Mutations in a minibinder against the ribonuclease P protein component

The target was the ribonuclease P protein component from Alphaproteobacteria.

Target sequence: MRRRRIDTLKRRAEFLATRNGARWATPFFALEAIKRGPEATEGARFGFTVSKKVGGAVERNRIKRRLKEAVAQVQASAARAGFDYVLIARRPALDATFDALVAELAKAIGRVNTQKPGRQNRKPAAKGKAP

Starting binder sequence: SEDDEMDEQLYILKVYADMGMVKEAVETYLQVKKDMKSMKNKELWDEFLKLEKKVKKLYIKSLQ

Computed backbone of the complex, before any changes:
Amino acid sequence: MRRRRIDTLKRRAEFLATRNGARWATPFFALEAIKRGPEATEGARFGFTVSKKVGGAVERNRIKRRLKEAVAQVQASAARAGFDYVLIARRPALDATFDALVAELAKAIGRVNTQKPGRQNRKPAAKGKAP
Amino acid sequence: SEDDEMDEQLYILKVYADMGMVKEAVETYLQVKKDMKSMKNKELWDEFLKLEKKVKKLYIKSLQ
């Protein structure tokens, strides 16, 4: 019930800021995360974006809704206060089961929460984990 | 706006390219290139050119 309320990112600048944070890819989405600032104490916020090549507006909105629902289920146990998270959907999210989205999201949040801020140049992140 | 929508797509393209997700990067790049017919916003065009270079390198490497 109450876990379905999530704070969302609303401005493009907030989405862009996560580019300098931690990243992790799943088969269904890429996840980026950053601490808003050293004194940020408010709850986690989430951004959702989908490339136009994934589908038409109806499909893209459905993916966003499913990802928002997955976040609502896991954020209390997985997300950290003061962090912004951005989910960038991939095409397989169109047909993923909800349980698969939830499992991968929980894992992805755990991974990005433990990475150091300002993570430096790595080889292409394909290593992050495809199932 | 159209500029905001394009900026969102360039953001997504950058994420795909930075993460080495070649298929998604190439597909998004082709869509963005198609939509970049106007050159009204120099900042968006400059970002696109940087990403084009990166995606082409990534694609060529993936053929090896």

All structures and effects described here are model predictions, with no experimental testing behind them.

The first mutant, Asp7Glu, performed about as well in silico as the starting design, which remained the parent. The parent had no reliably modelled position on the target. In the mutant, the longer side chain in the binder's first helix rested against target Arg12, but that contact brought no overall gain.

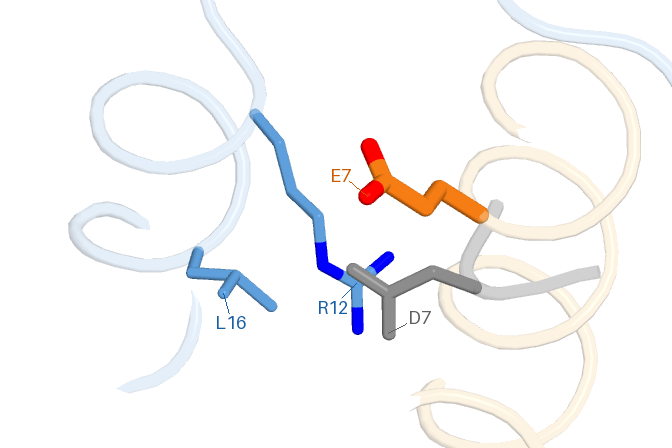
Asp7Glu with target Arg12 and Leu16, showing the old side chain in gray, the new one in orange and target residues in blue. Only one of the repeated predictions is pictured each time, with dashes for its possible hydrogen bonds; some don't hold up in repeat predictions, and the text doesn't count them.

Asp7Gln with Glu27Gln underperformed the parent in silico and was dropped. The pair removed a negative charge from each of the first two helices, which might be unfavorable against so basic a target. Neither design docked convincingly, so no particular contact or mutation could be blamed.

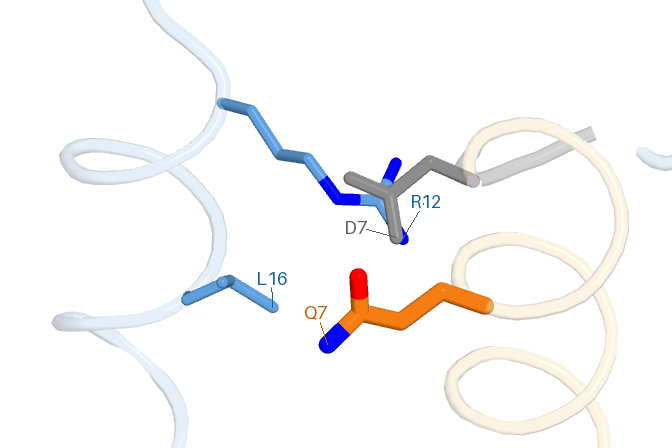
Asp7Gln with target Arg12 and Leu16.

Ile12Lys was expected to reduce affinity. It replaced a hydrophobic side chain in the first helix with a positive one, but the binder's placement stayed uncertain and contacts could not explain the loss.

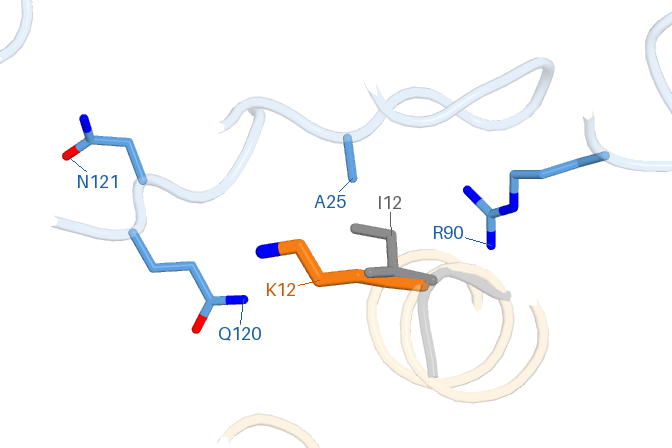
Ile12Lys with target Ala25, Arg90, Gln120 and Asn121, the parent overlaid on the mutant's pose.

The double mutant Glu5Arg and Asp18Tyr underperformed in silico. Both mutations removed acids from the first helix, and no dependable binding mode emerged. A poorer charge match was plausible, though their effects could not be separated.

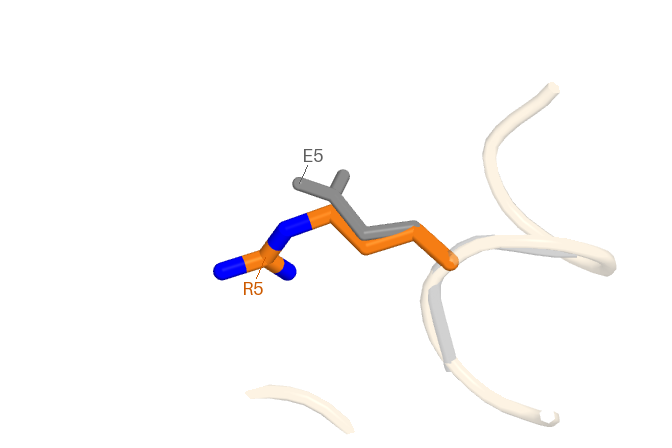
Glu5Arg, the parent overlaid on the mutant's pose, with no target residue near enough to draw.

Gln31Ser left predicted affinity about the same and was not kept. With either polar side chain at this site in the second helix, the binder lacked a well-defined position.

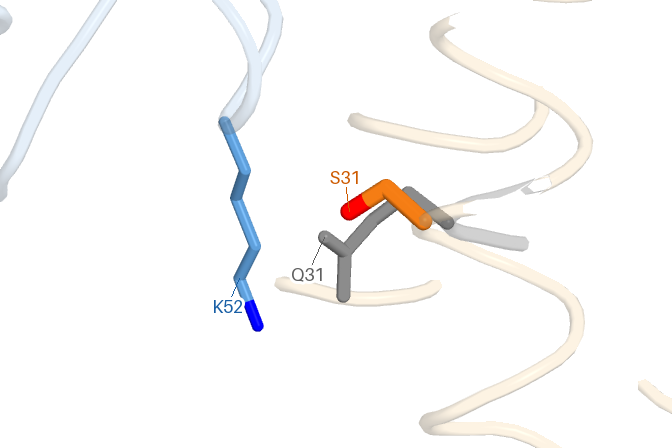
Gln31Ser with target Lys52.

Glu27Asp roughly matched the parent in silico. Shortening this acid in the second helix preserved its charge and left the docking unresolved, so the starting design stayed on as parent.

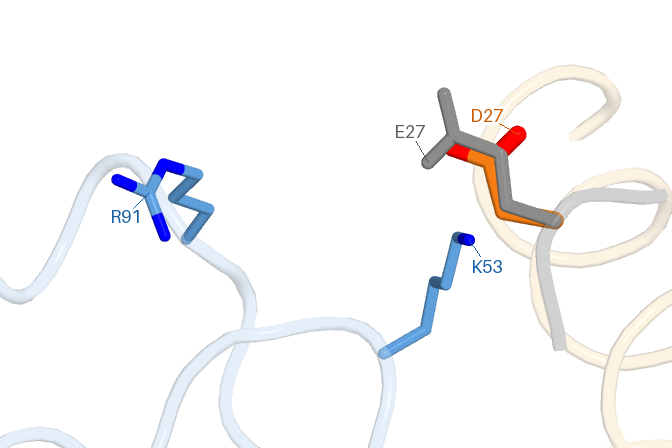
Glu27Asp with target Lys53 and Arg91.

Glu24Asp was expected to enhance affinity greatly, and the mutant became the parent. The binder now adopted a defined pose, in which Asp24, in the second helix, formed a salt bridge with target Arg90. Since the charge was unchanged, the likely advantage was geometric: a shorter, less flexible side chain may hold the carboxylate where the arginine can meet it.

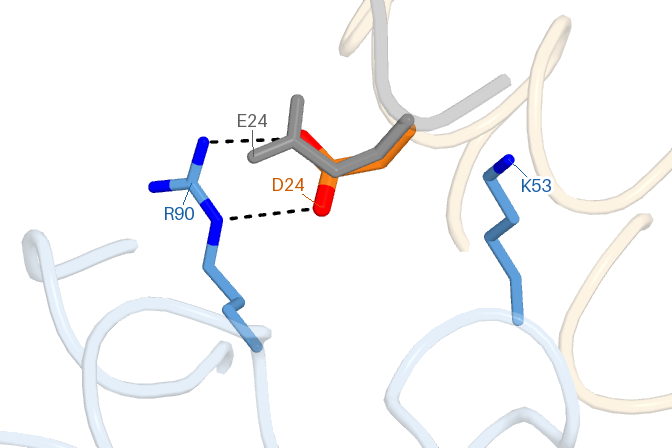
Glu24Asp with target Lys53 and Arg90.

Tyr16Phe outperformed this new parent in silico and was carried forward alongside Glu24Asp. The tyrosine, in the first helix, had leaned on target Ile88 and hydrogen bonded to the backbone of target Ala89. Phenylalanine gave up that bond, kept Ile88 and also lay against target Arg90. The fit of the ring apparently mattered more than the hydroxyl.

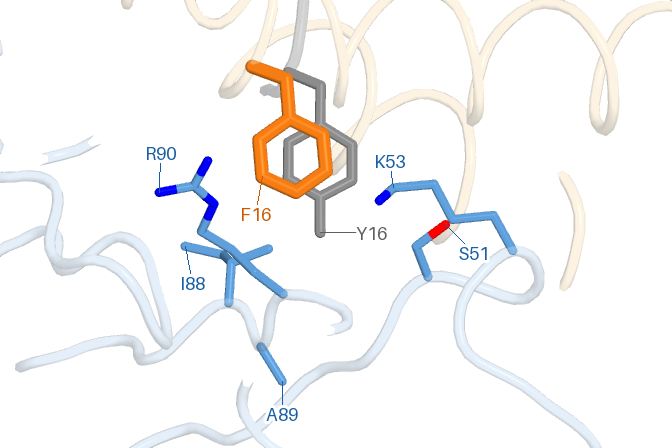
Tyr16Phe with target Ser51, Lys53, Ile88, Ala89 and Arg90.

Met21Val was expected to reduce affinity sharply. From the loop between the first two helices, methionine had reached target Ala25, Ala30 and Arg90, whereas the valine mutant could no longer be placed reliably. A short, branched side chain probably could not cover the same surface.

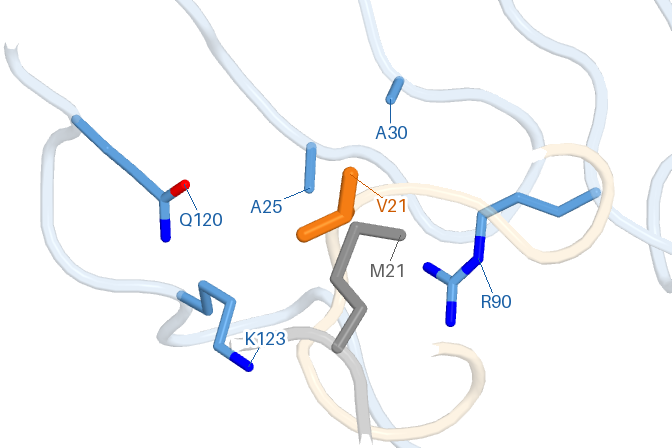
Met21Val overlaid on the parent's pose, with target Ala25, Ala30, Arg90, Gln120 and Lys123.

With Gly20Glu, little change in affinity was predicted, and glycine was retained. This loop position had made no lasting contact, and glutamate only grazed target Gly128. Extra negative charge seemed to offer little without a basic partner.

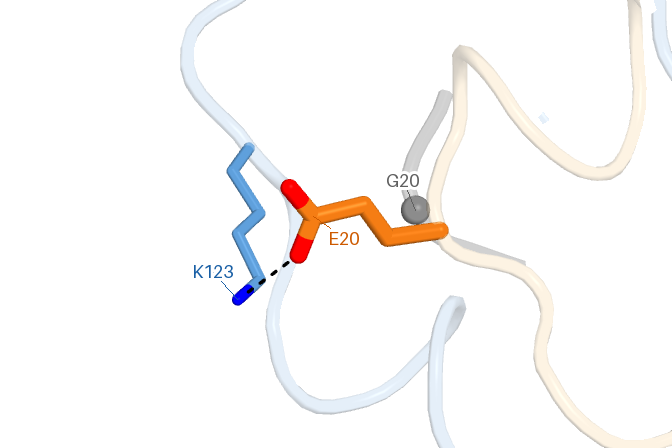
Gly20Glu with target Lys123.

Asp35Trp underperformed the parent in silico. The aspartate, in the second helix, had formed a salt bridge with target Lys52. Tryptophan still touched that lysine, but its bulk apparently did not repay the lost charge pairing.

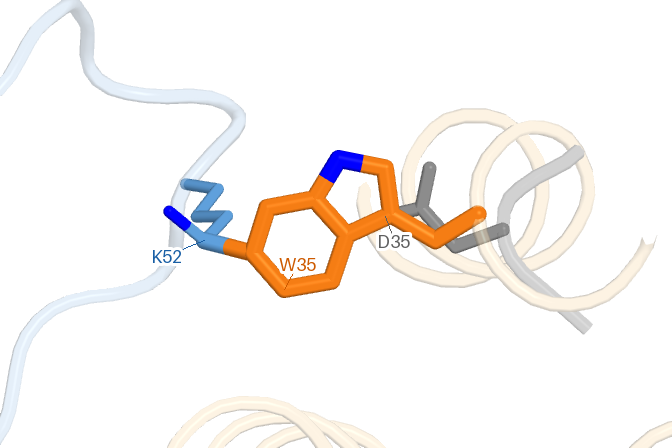
Asp35Trp with target Lys52.

For Glu8Lys, reduced affinity was expected. The glutamate, in the first helix, had sat against target Thr49 and hydrogen bonded to it. Lysine lost those contacts and brought a positive charge near target Lys64. Binder Val15 gained contact with target Ile88, seemingly too little to offset the lost bond and likely repulsion.

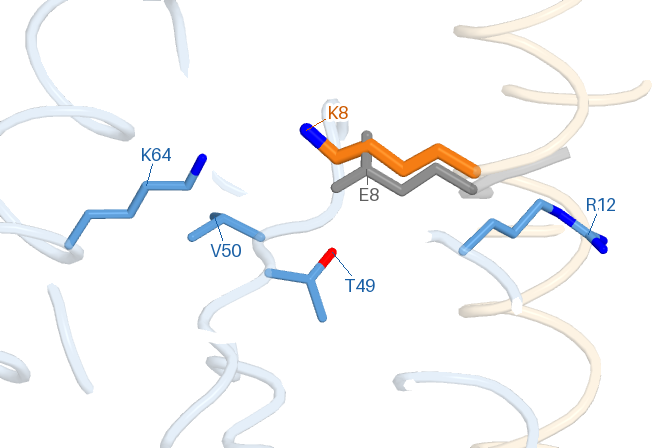
Glu8Lys with target Arg12, Thr49, Val50 and Lys64.

Asp7Pro underperformed in silico. Proline stayed against target Arg12 but could not keep aspartate's salt bridge to it. Binder Tyr11 also lost contact with target Thr49, as did binder Lys14 with target Arg19, suggesting that proline disturbed the first helix as well.

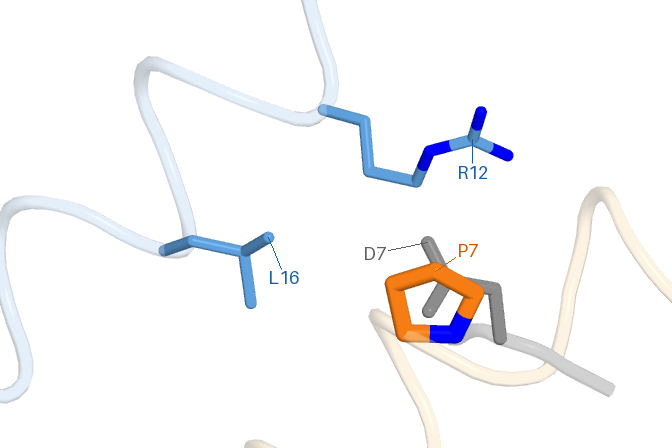
Asp7Pro with target Arg12 and Leu16.

Asp24Pro underperformed by a wide margin in silico. In the parent, Asp24 lay against target Lys53 and formed salt bridges with both it and target Arg90. With proline, the binding mode became uncertain. Loss of the carboxylate was a likely cause, perhaps compounded by backbone strain.

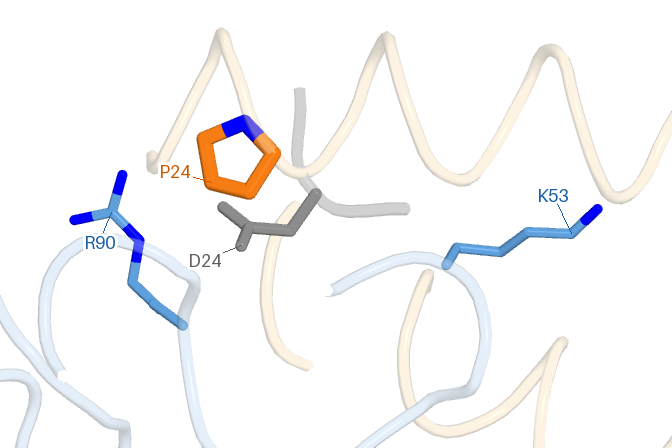
Asp24Pro with target Lys53 and Arg90.

Together, Asp7Glu and Asp18Glu were expected to enhance affinity, and both joined the parent. Glu7 preserved the close contact and salt bridge with target Arg12, while Glu18 kept the bridge to target Arg23 without pressing against it. Binder Val15 traded target Glu32 for Arg23 and Ile88. Meanwhile, binder Lys14 came near the similarly charged Arg23, and binder Asp24 eased off target Lys53 while keeping its bridge. The longer acids may have let the helix settle more favorably. Neither could take sole credit, since Asp7Glu had been tried alone only in the poorly docked starting design.

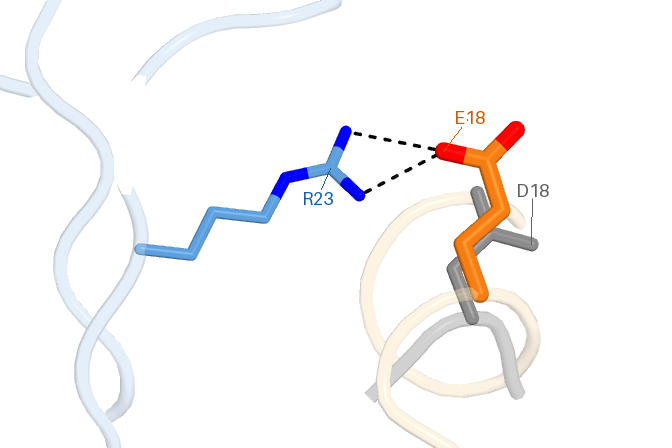
Asp18Glu with target Arg23.

Ile12Asn was expected to reduce affinity severely. Isoleucine had nestled among target Thr49, Val50, Ser51 and Ile88, and the mutant had no convincing docked position. Burying a polar amide there would probably cost hydration while giving up hydrophobic contact.

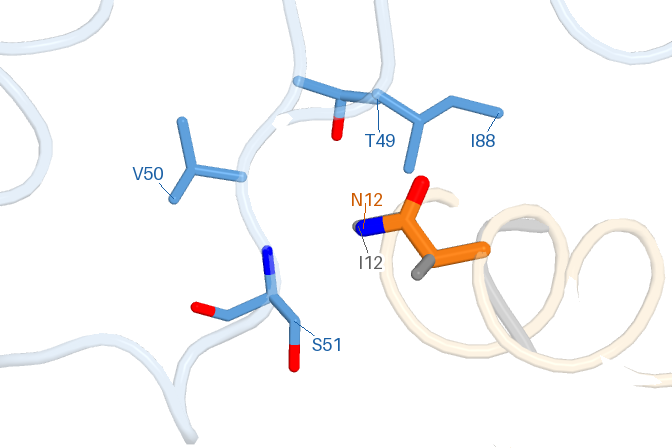
Ile12Asn overlaid on the parent's pose, with target Thr49, Val50, Ser51 and Ile88.

The mutant combining Ile12Thr and Met19Arg underperformed heavily in silico and lost its defined pose. Threonine offered less nonpolar surface to the patch that isoleucine had covered. Binder Met19, at the end of the first helix, had lain along target Arg23, Trp24 and Ala25, where another arginine might be repelled. Either mutation, or both, could have been responsible.

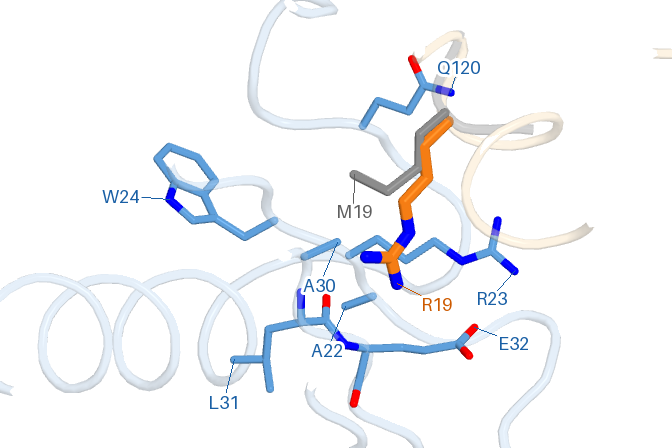
Met19Arg overlaid on the parent's pose, with target residues including Arg23, Trp24, Ala30 and Glu32.

For Asp24Ser, a large reduction in affinity was expected. Serine could not replace the salt bridges to target Lys53 and Arg90, and the binder's placement became unreliable. Taken with glutamate and proline, this suggested that the site needed both negative charge and short reach.

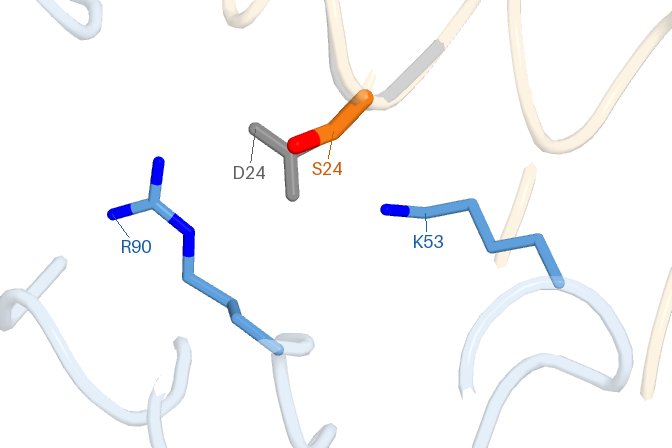
Asp24Ser overlaid on the parent's pose, with target Lys53 and Arg90.

Met19Phe with Asp35Asn underperformed the parent in silico. Phenylalanine kept methionine's partners and added target Ala30, but asparagine lost the salt bridge to target Lys52 and found no steady replacement. The binder also shifted: its Glu7 gained a bridge to target Arg19, and its Tyr11 left target Thr49 and picked up Arg19 and Glu32. Hydrogen bonds from binder Glu8 to target Thr49 and from binder Gln9 to the target Val50 backbone disappeared. The loss could not be assigned to either mutation alone.

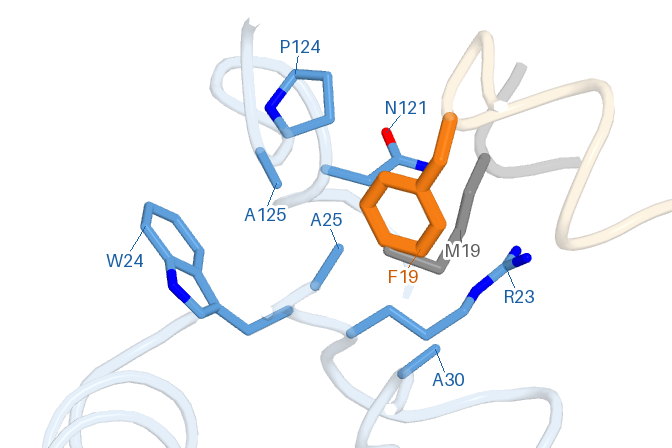
Met19Phe with target residues including Arg23, Trp24, Ala25 and Ala30.

The best design carried Asp7Glu, Tyr16Phe, Asp18Glu and Glu24Asp. It far outperformed the starting design in silico, and its interface was modelled with confidence.

Final binder sequence: SEDDEMEEQLYILKVFAEMGMVKDAVETYLQVKKDMKSMKNKELWDEFLKLEKKVKKLYIKSLQ

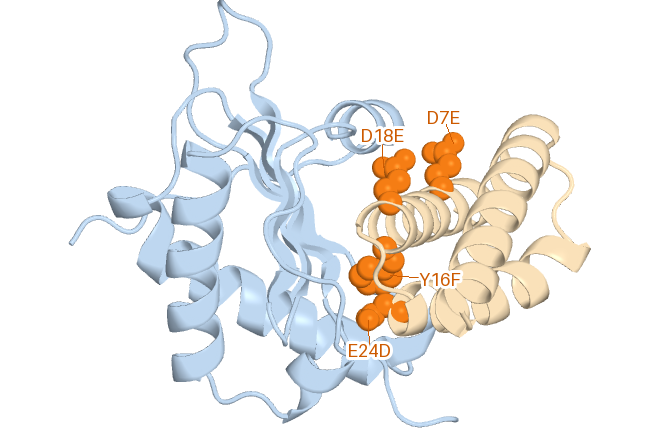
The whole final complex, with the target in pale blue, the binder in pale orange and side chains that differ from the start as orange spheres.

Overall, the predictions favored a hydrophobic center bordered by acids aimed at the target's arginines and lysines. In the center, binder Tyr11, Ile12, Val15 and Phe16 gathered around target Ile88, while binder Met19 and Met21 covered the surface around target Ala25. Position 12 did best with hydrophobic isoleucine, position 16 with a ring lacking the hydroxyl, and position 21 with a long, flexible nonpolar side chain.

At the border, the clearest preference was for aspartate at binder position 24, bridging target Lys53 and Arg90. The binder's Glu7, Glu8, Glu18, Glu27 and Asp35 paired with target Arg12, Lys64, Arg23, Lys53 and Lys52, respectively, and its Glu8, Gln9 and Thr28 hydrogen bonded along target Thr49 to Lys52. The predictions argued against polar or charged residues at binder position 12, valine at 21, a positive charge at 8, proline at 7, giving up the acid at 35, and lengthening or neutralizing the acid at 24.